The target is a DUF1844 domain-containing protein from a Planctomycetota bacterium.

Target sequence: MTETDTTTDFRLFAQKLALQGFYALGILEVPGAPKQEDPNLAAATMVIGDLMLLRDKTEGNLTDGESMTLDKFISDLQFQFLEVSKAQEGGTEESETP

Starting nanobody, numbered sequentially along the chain: EVQLVESGGGLVQPGGSLRLSCAASGFTFSDYAMSWVRQAPGKGLEWIGRILTDGTTYYNPSLESLVTISRDNSKNTLYLQMNSLRAEDTATYYCARAQELELLLGDYYIMDVWGQGTTVTVSS

The predicted pose of the binder on its target:
Amino acid sequence: MTETDTTTDFRLFAQKLALQGFYALGILEVPGAPKQEDPNLAAATMVIGDLMLLRDKTEGNLTDGESMTLDKFISDLQFQFLEVSKAQEGGTEESETP
Amino acid sequence: EVQLVESGGGLVQPGGSLRLSCAASGFTFSDYAMSWVRQAPGKGLEWIGRILTDGTTYYNPSLESLVTISRDNSKNTLYLQMNSLRAEDTATYYCARAQELELLLGDYYIMDVWGQGTTVTVSS
Repeated sequence: MTETDTTTDFRLFAQKLALQGFYALGILEVPGAPKQEDPNLAAATMVIGDLMLLRDKTEGNLTDGESMTLDKFISDLQFQFLEVSKAQEGGTEESETP
Repeated sequence: EVQLVESGGGLVQPGGSLRLSCAASGFTFSDYAMSWVRQAPGKGLEWIGRILTDGTTYYNPSLESLVTISRDNSKNTLYLQMNSLRAEDTATYYCARAQELELLLGDYYIMDVWGQGTTVTVSS
């Protein structure tokens, strides 16, 4: 059987990767999914890197909508990565002030 | 300057009831969905539920008979009513501002601002 009427979409593939990044940051609401006690910044960094690699390797081959979607996911993850990083740094390091 | 502050935690006996509050400041409260999450000692985070801007609520199925989420936009306050409390409901309870992700498929939210938590202890 040929699967010619698939709903496969580059943007949905990129979305799947992006959701893994939000999950790694510990901020994604996923009812019933296993939970992490702390953000996994290393895992989030790898997801951001994978999306950036995907962007580099697809340069010139994406529609405008596909390119904008991928760029938005990268930007959103980078922003939240920074916010989570600041929260972790401030939450425990404040007690070490002399 | 965006801030969420939970209150109303404390010691309660099994079978008791407790209402938690979450005071919001530094943002337009009525424009955001809000969520409650809890963490029992030594356990991971457990999502309790979310309330949308229009008052629609979604609950963790395992908790929906025990909790009610409400909001008062005029007071910038989110509430969690808990009834028939049990020892396993002992936890730190957090409120969070929920932002819907702009996605092609599925309704996903991130909790981008968290309160410091309020502790509920259920013990006789």

All structures and binding effects described here are computed rather than measured.

## Trial 1: A ring without its hydroxyl

After Y109->F in the binder's CDR3, the predicted interface is about as stable as before. Both residues pack against target E29 and share a backbone-to-backbone hydrogen bond with it, so the hydroxyl seems to add little. The starting design remains our baseline.

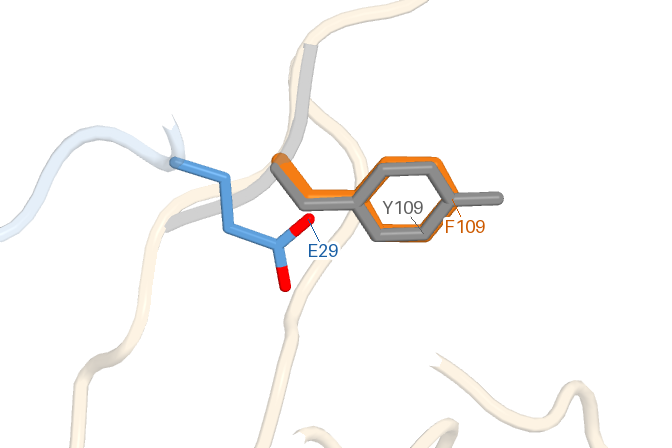
Y109->F beside target E29, with the old side chain gray, the new one orange and target residues blue. The close-ups each come from a single predicted structure, whose polar contacts are dashed; only those that persist from model to model count as bonds in the text.

## Trial 2: An aromatic at 104

The CDR3 variant L104->F shows essentially no change in predicted affinity. Phenylalanine keeps the packing on target R11 and L12 and the backbone hydrogen bond to Q15, and also reaches D9. Binder L103 and L105 pick up target L19 and L12, respectively. Added contacts do not always pay off, and the baseline stands.

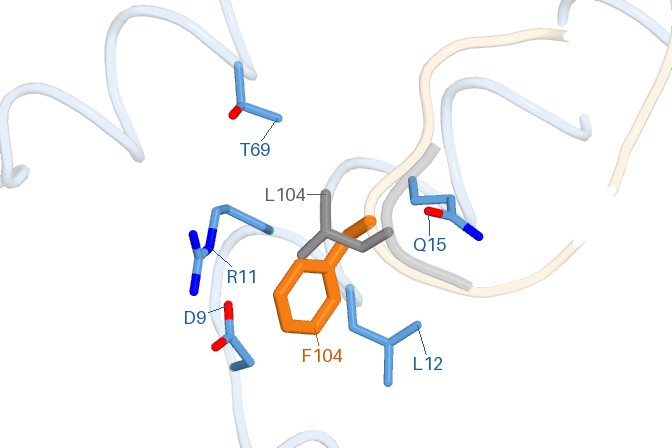
L104->F among target D9, R11, L12, Q15 and T69.

## Trial 3: Positions 52, 104 and 109

With L52->N in CDR2 and L104->I and Y109->H in CDR3, predicted binding goes up. Position 52 has no stable target contact before or after. I104 meets target R11, L12 and Q15 as leucine did, and H109 keeps its hold on target E29. The contacts do not explain the gain, and all three substitutions carry forward together.

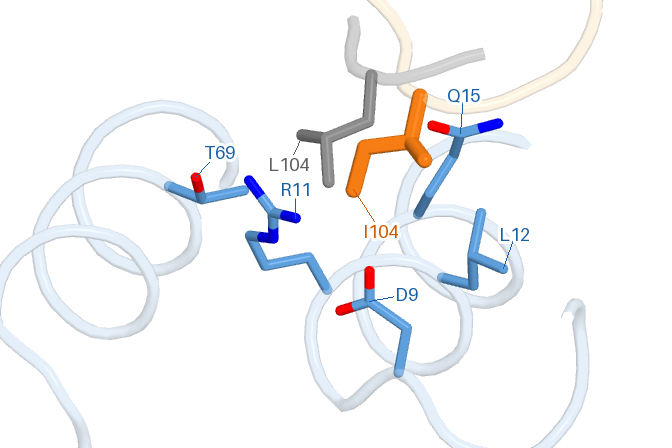
L104->I near target R11, L12 and Q15.

## Trial 4: Larger rings at 104 and 110

In terms of modelled binding, I104->W with I110->Y is a step backward from the baseline. Tryptophan gives up the packing on target R11 and L12 and only grazes Q15. Further along CDR3, Y110 keeps target F22 and I27 but trades L28 for Q80. Either ring may be too bulky for its site, and both are dropped.

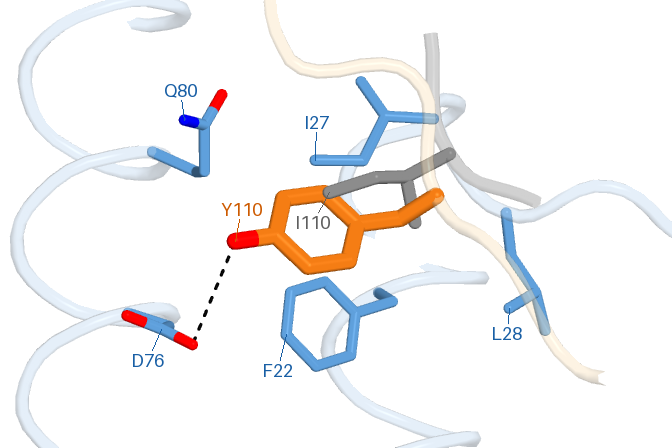
I110->Y among target F22, I27, L28, D76 and Q80.

## Trial 5: Positions 105, 108 and 110

If we introduce L105->V, Y108->D and I110->T in CDR3, we can expect much looser binding. In the baseline, the L105 backbone bonds to target Q15, Y108 covers target L19 and L28, and I110 meets target F22, I27 and L28. The variant cannot be placed reliably. Polar groups probably suit this hydrophobic patch poorly, though no single substitution can be blamed. We keep none.

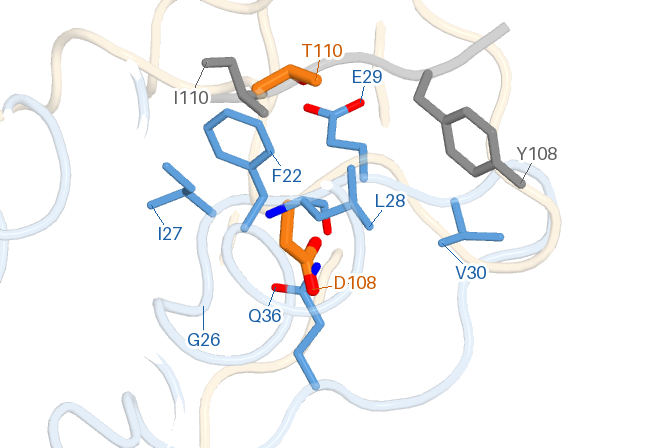
I110->T and Y108->D, overlaid on the earlier design's pose, near target F22, I27, L28 and E29.

## Trial 6: Positions 101 and 111

With L101->I and M111->Y in CDR3, predicted engagement with the target fades. I101 still rests on target F22. Y111 keeps the backbone bond with target I27 and the packing on E29, and adds packing on I27. These contacts offer no clear reason for the loss, and the baseline stays.

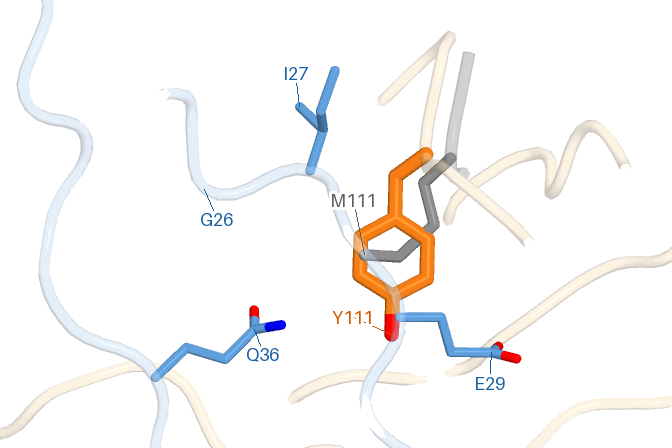
M111->Y beside target G26, I27, E29 and Q36.

## Trial 7: A positive charge at 99

After Q99->R in CDR3, the modelled interface is more stable. Glutamine has no lasting target contact, whereas arginine just reaches target D76 and Q80. The touch is light, but attraction to the acidic D76 could account for the gain. R99 joins the baseline.

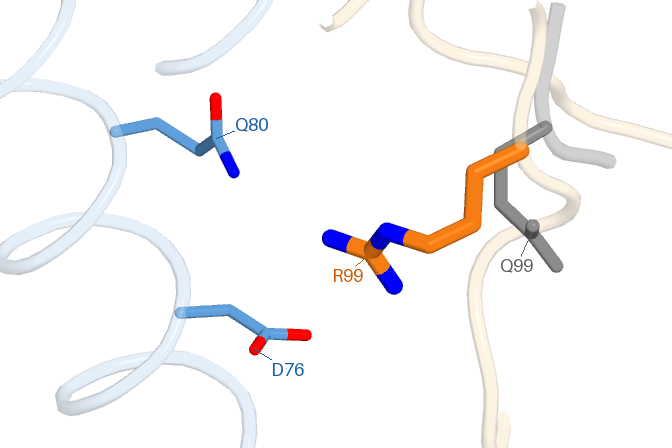
Q99->R near target D76 and Q80.

## Trial 8: Threonine at 110

Variant I110->T, taken alone, shows a large loss in predicted affinity. Isoleucine nestles against target F22, I27, L28 and Q80, while the variant has no dependable bound arrangement. Threonine is similarly branched but smaller and polar, which suggests that this site needs hydrophobic bulk. I110 stays.

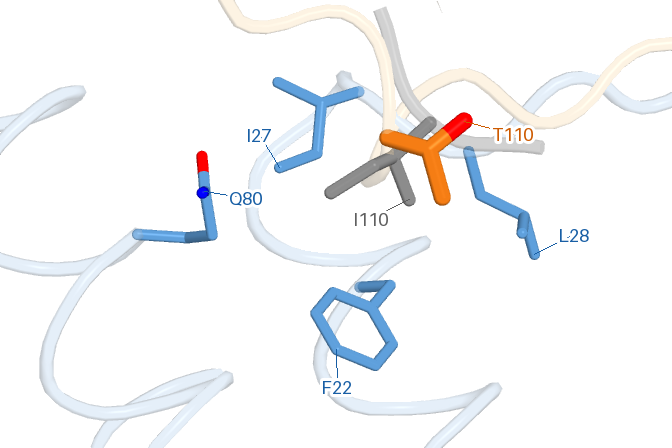
I110->T, overlaid on the earlier design's pose, among target F22, I27, L28 and Q80.

## Trial 9: Positions 99 and 105

With R99->E and L105->G, computed binding goes down. Glutamate loses the light contact with target D76 and Q80, and D76 may repel it. Glycine loses both the packing on target L12 and the backbone bond to Q15, perhaps through added flexibility. New packing by binder R50 on target E29 and binder L103 on target L19 apparently cannot compensate. Neither substitution is kept.

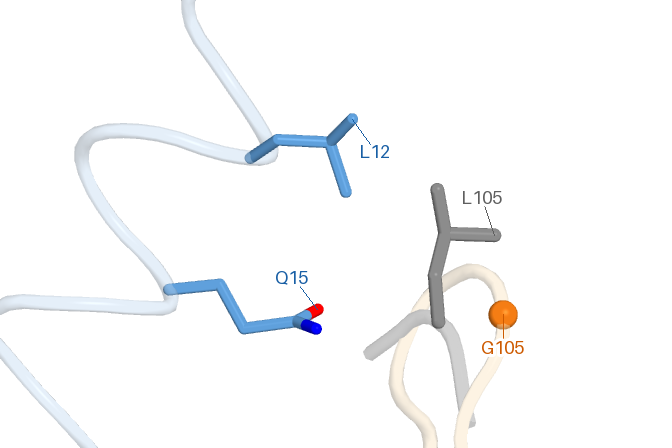
L105->G beside target L12 and Q15.

## Trial 10: Positions 50 and 101

For predicted binding, R50->H with L101->Y is a long step backward. In the baseline, R50 in CDR2 forms a salt bridge with target E29, and L101 leans on target F22. The variant finds no convincing placement. The shorter, mostly neutral histidine probably cannot sustain the bridge, and tyrosine may crowd its site, but we cannot separate these effects. Both are discarded.

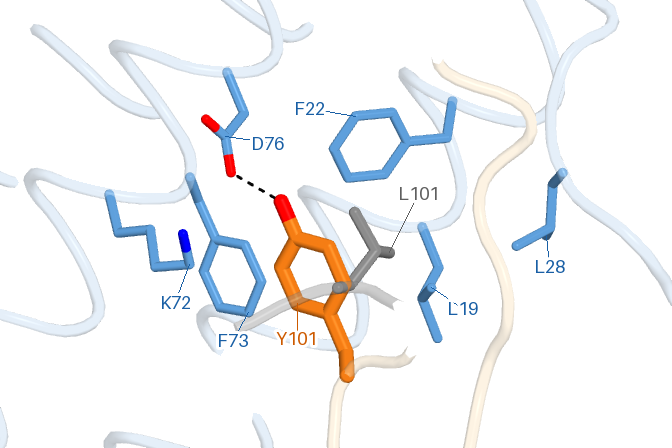
L101->Y among target L19, F22, L28, K72, F73 and D76.

## Trial 11: Tyrosine at 110

If we introduce I110->Y alone, the prediction is much looser binding. Tyrosine retains target F22, I27 and Q80 but loses L28, as in trial 4. Together with the threonine result, this suggests that the site selects for both shape and nonpolar character. The baseline keeps isoleucine.

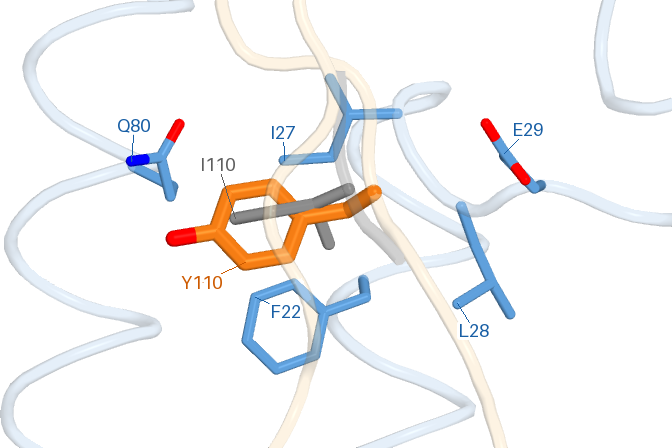
I110->Y beside target F22, I27, L28, E29 and Q80.

## Trial 12: Positions 98, 105 and 108

With A98->N, L105->T and Y108->M in CDR3, modelled engagement fades sharply. N98 hydrogen-bonds to target E29, which alanine only brushes, but binder S35 loses its bond to E29 and binder M111 its packing there. T105 bonds to target Q15 but leaves L12, while M108 still covers target L19 and L28.

Binder R50 and P61 gain packing on target E29 and G32, respectively. The disrupted contacts may simply be worth more than the new ones, and the baseline is unchanged.

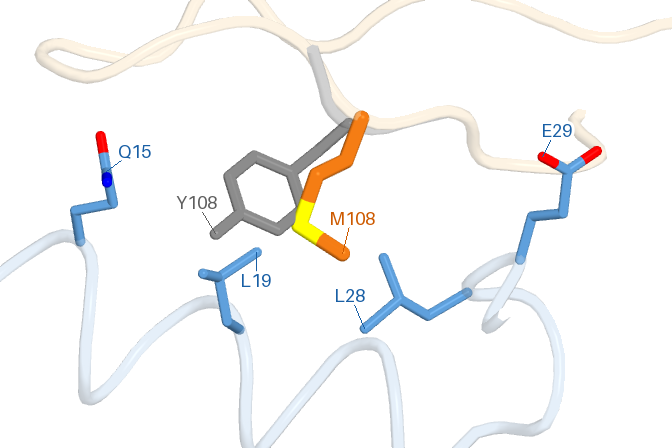
Y108->M near target Q15, L19, L28 and E29.

## Trial 13: Positions 105 and 109

After L105->I and H109->Y, which restores the starting tyrosine, the interface is predicted to be more stable. I105 keeps the contacts with target L12 and Q15, and Y109 those with target E29. Elsewhere, binder Q39 gains a hydrogen bond to target D38. The unchanged local contacts do not reveal which substitution helps, and both enter the baseline.

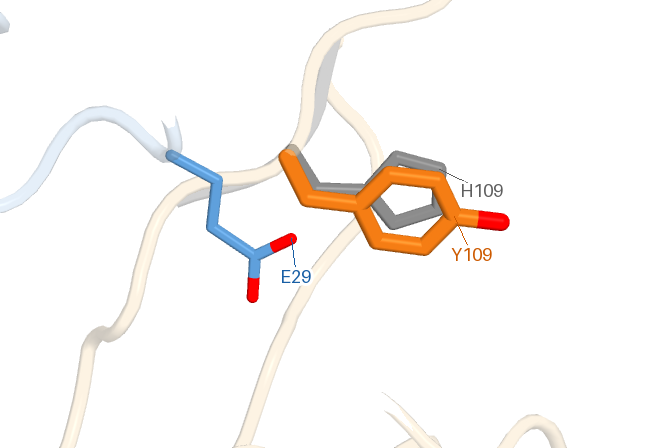
H109->Y beside target E29.

## Trial 14: Positions 33 and 111

The variant with A33->G in CDR1 and M111->K shows a gain in predicted affinity. Neither residue at 33 has a persistent target contact. Lysine preserves methionine's backbone bond with target I27 and its packing on I27 and E29, and adds a hydrogen bond to the I27 backbone. A slender chain with a polar tip may suit this spot.

In the binder's framework, W47 and N60 now pack on target P34, and W47 bonds to it backbone to backbone, while Q39 loses its bond to target D38. Both substitutions carry forward, with the credit unresolved.

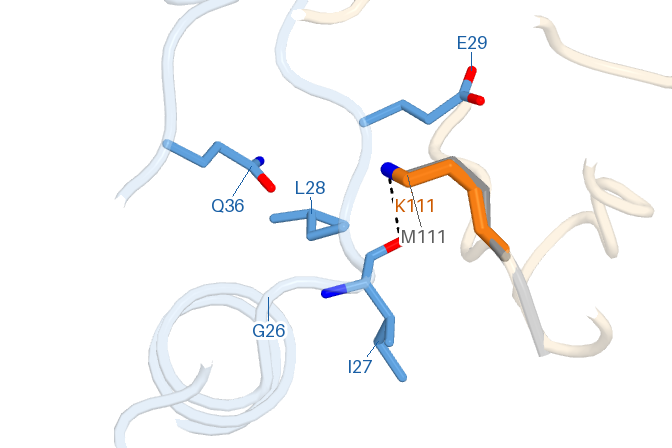
M111->K among target G26, I27, L28, E29 and Q36.

## Trial 15: Positions 109 and 111

With Y109->H and K111->F, predicted binding drops steeply. H109 keeps the contacts with target E29. F111 retains its packing and backbone pairing but lacks lysine's extra bond to target I27, and binder W47 stops packing on target P34. Since H109 appeared in an improved design earlier, phenylalanine is the likelier cause, though this trial does not isolate it. We keep neither.

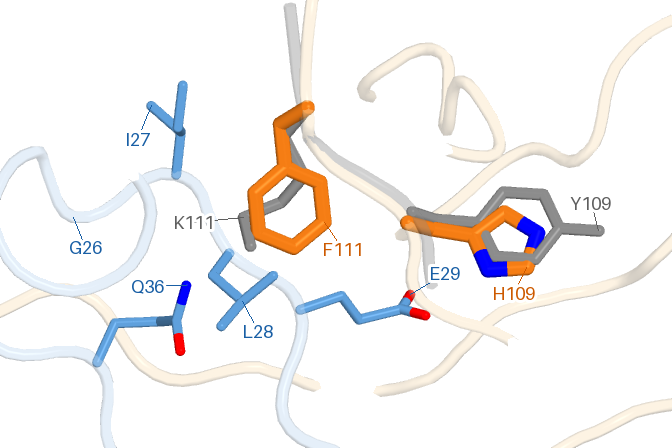
K111->F and Y109->H near target G26, I27, L28, E29 and Q36.

## Trial 16: Glycine at 109

In terms of computed binding, Y109->G falls far behind the baseline. Tyrosine packs on target E29 and pairs with its backbone, whereas the variant yields no trustworthy complex. Glycine could in principle make the same backbone bond, so the ring probably matters for packing or for holding the loop in shape. Y109 stays.

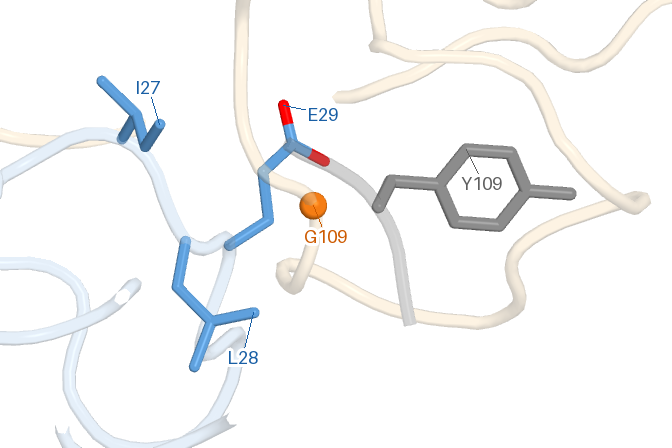
Y109->G, overlaid on the earlier design's pose, beside target I27, L28 and E29.

## Trial 17: Threonine at 103

If we introduce L103->T in CDR3, we can expect tighter binding. Leucine packs against target Q15, L19 and F73, while threonine keeps only Q15, so the contacts do not explain the gain. A smaller, more polar residue might let the loop settle more comfortably. T103 is kept.

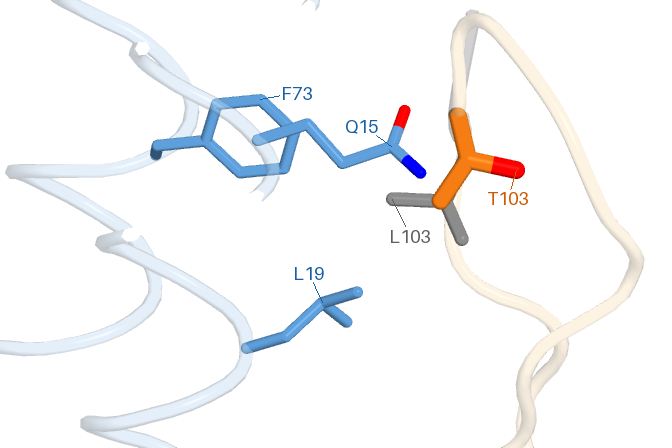
L103->T near target Q15, L19 and F73.

## What this target wants

The design from trial 17 is the best overall, with far better predicted binding than the start. It carries A33->G, L52->N, Q99->R, L103->T, L104->I, L105->I and M111->K.

Final sequence: EVQLVESGGGLVQPGGSLRLSCAASGFTFSDYGMSWVRQAPGKGLEWIGRINTDGTTYYNPSLESLVTISRDNSKNTLYLQMNSLRAEDTATYYCARARELETIIGDYYIKDVWGQGTTVTVSS

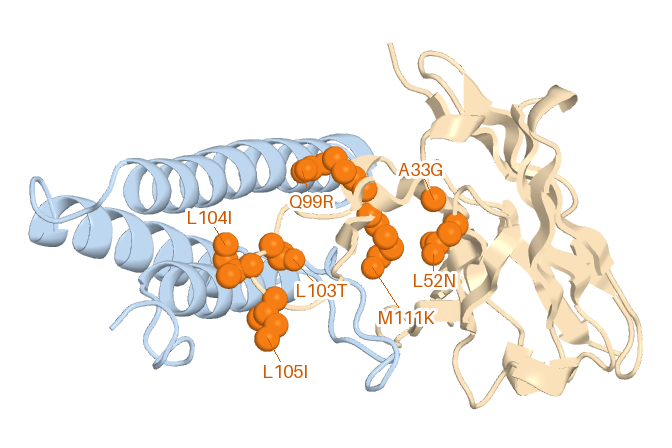
The final complex, with the target pale blue, the binder pale orange and side chains that differ from the start as orange spheres.

The predictions favor a binder that covers the hydrophobic patch of target L19, F22, I27 and L28 with L101, Y108 and especially I110. They also favor surrounding target E29 with a salt bridge from R50, hydrogen bonds from S35 and W47, and a ring at 109. The binder backbone at 109 and 111 pairs with target E29 and I27, and the framework adds contacts along target P34 to Q36.

Around this core, the favored design has branched aliphatic residues at 104 and 105 against target L12, a small threonine at 103 and lysine at 111. Its charges complement the target's, with R99 bridging to target D76 and E102 to target K72.

The predictions argue most directly against threonine or tyrosine at 110 and glycine at 109. With less certainty, because those substitutions came in groups, they also discourage rings at 111, acids at 99 or 108, tryptophan at 104, smaller residues at 105 and replacing R50.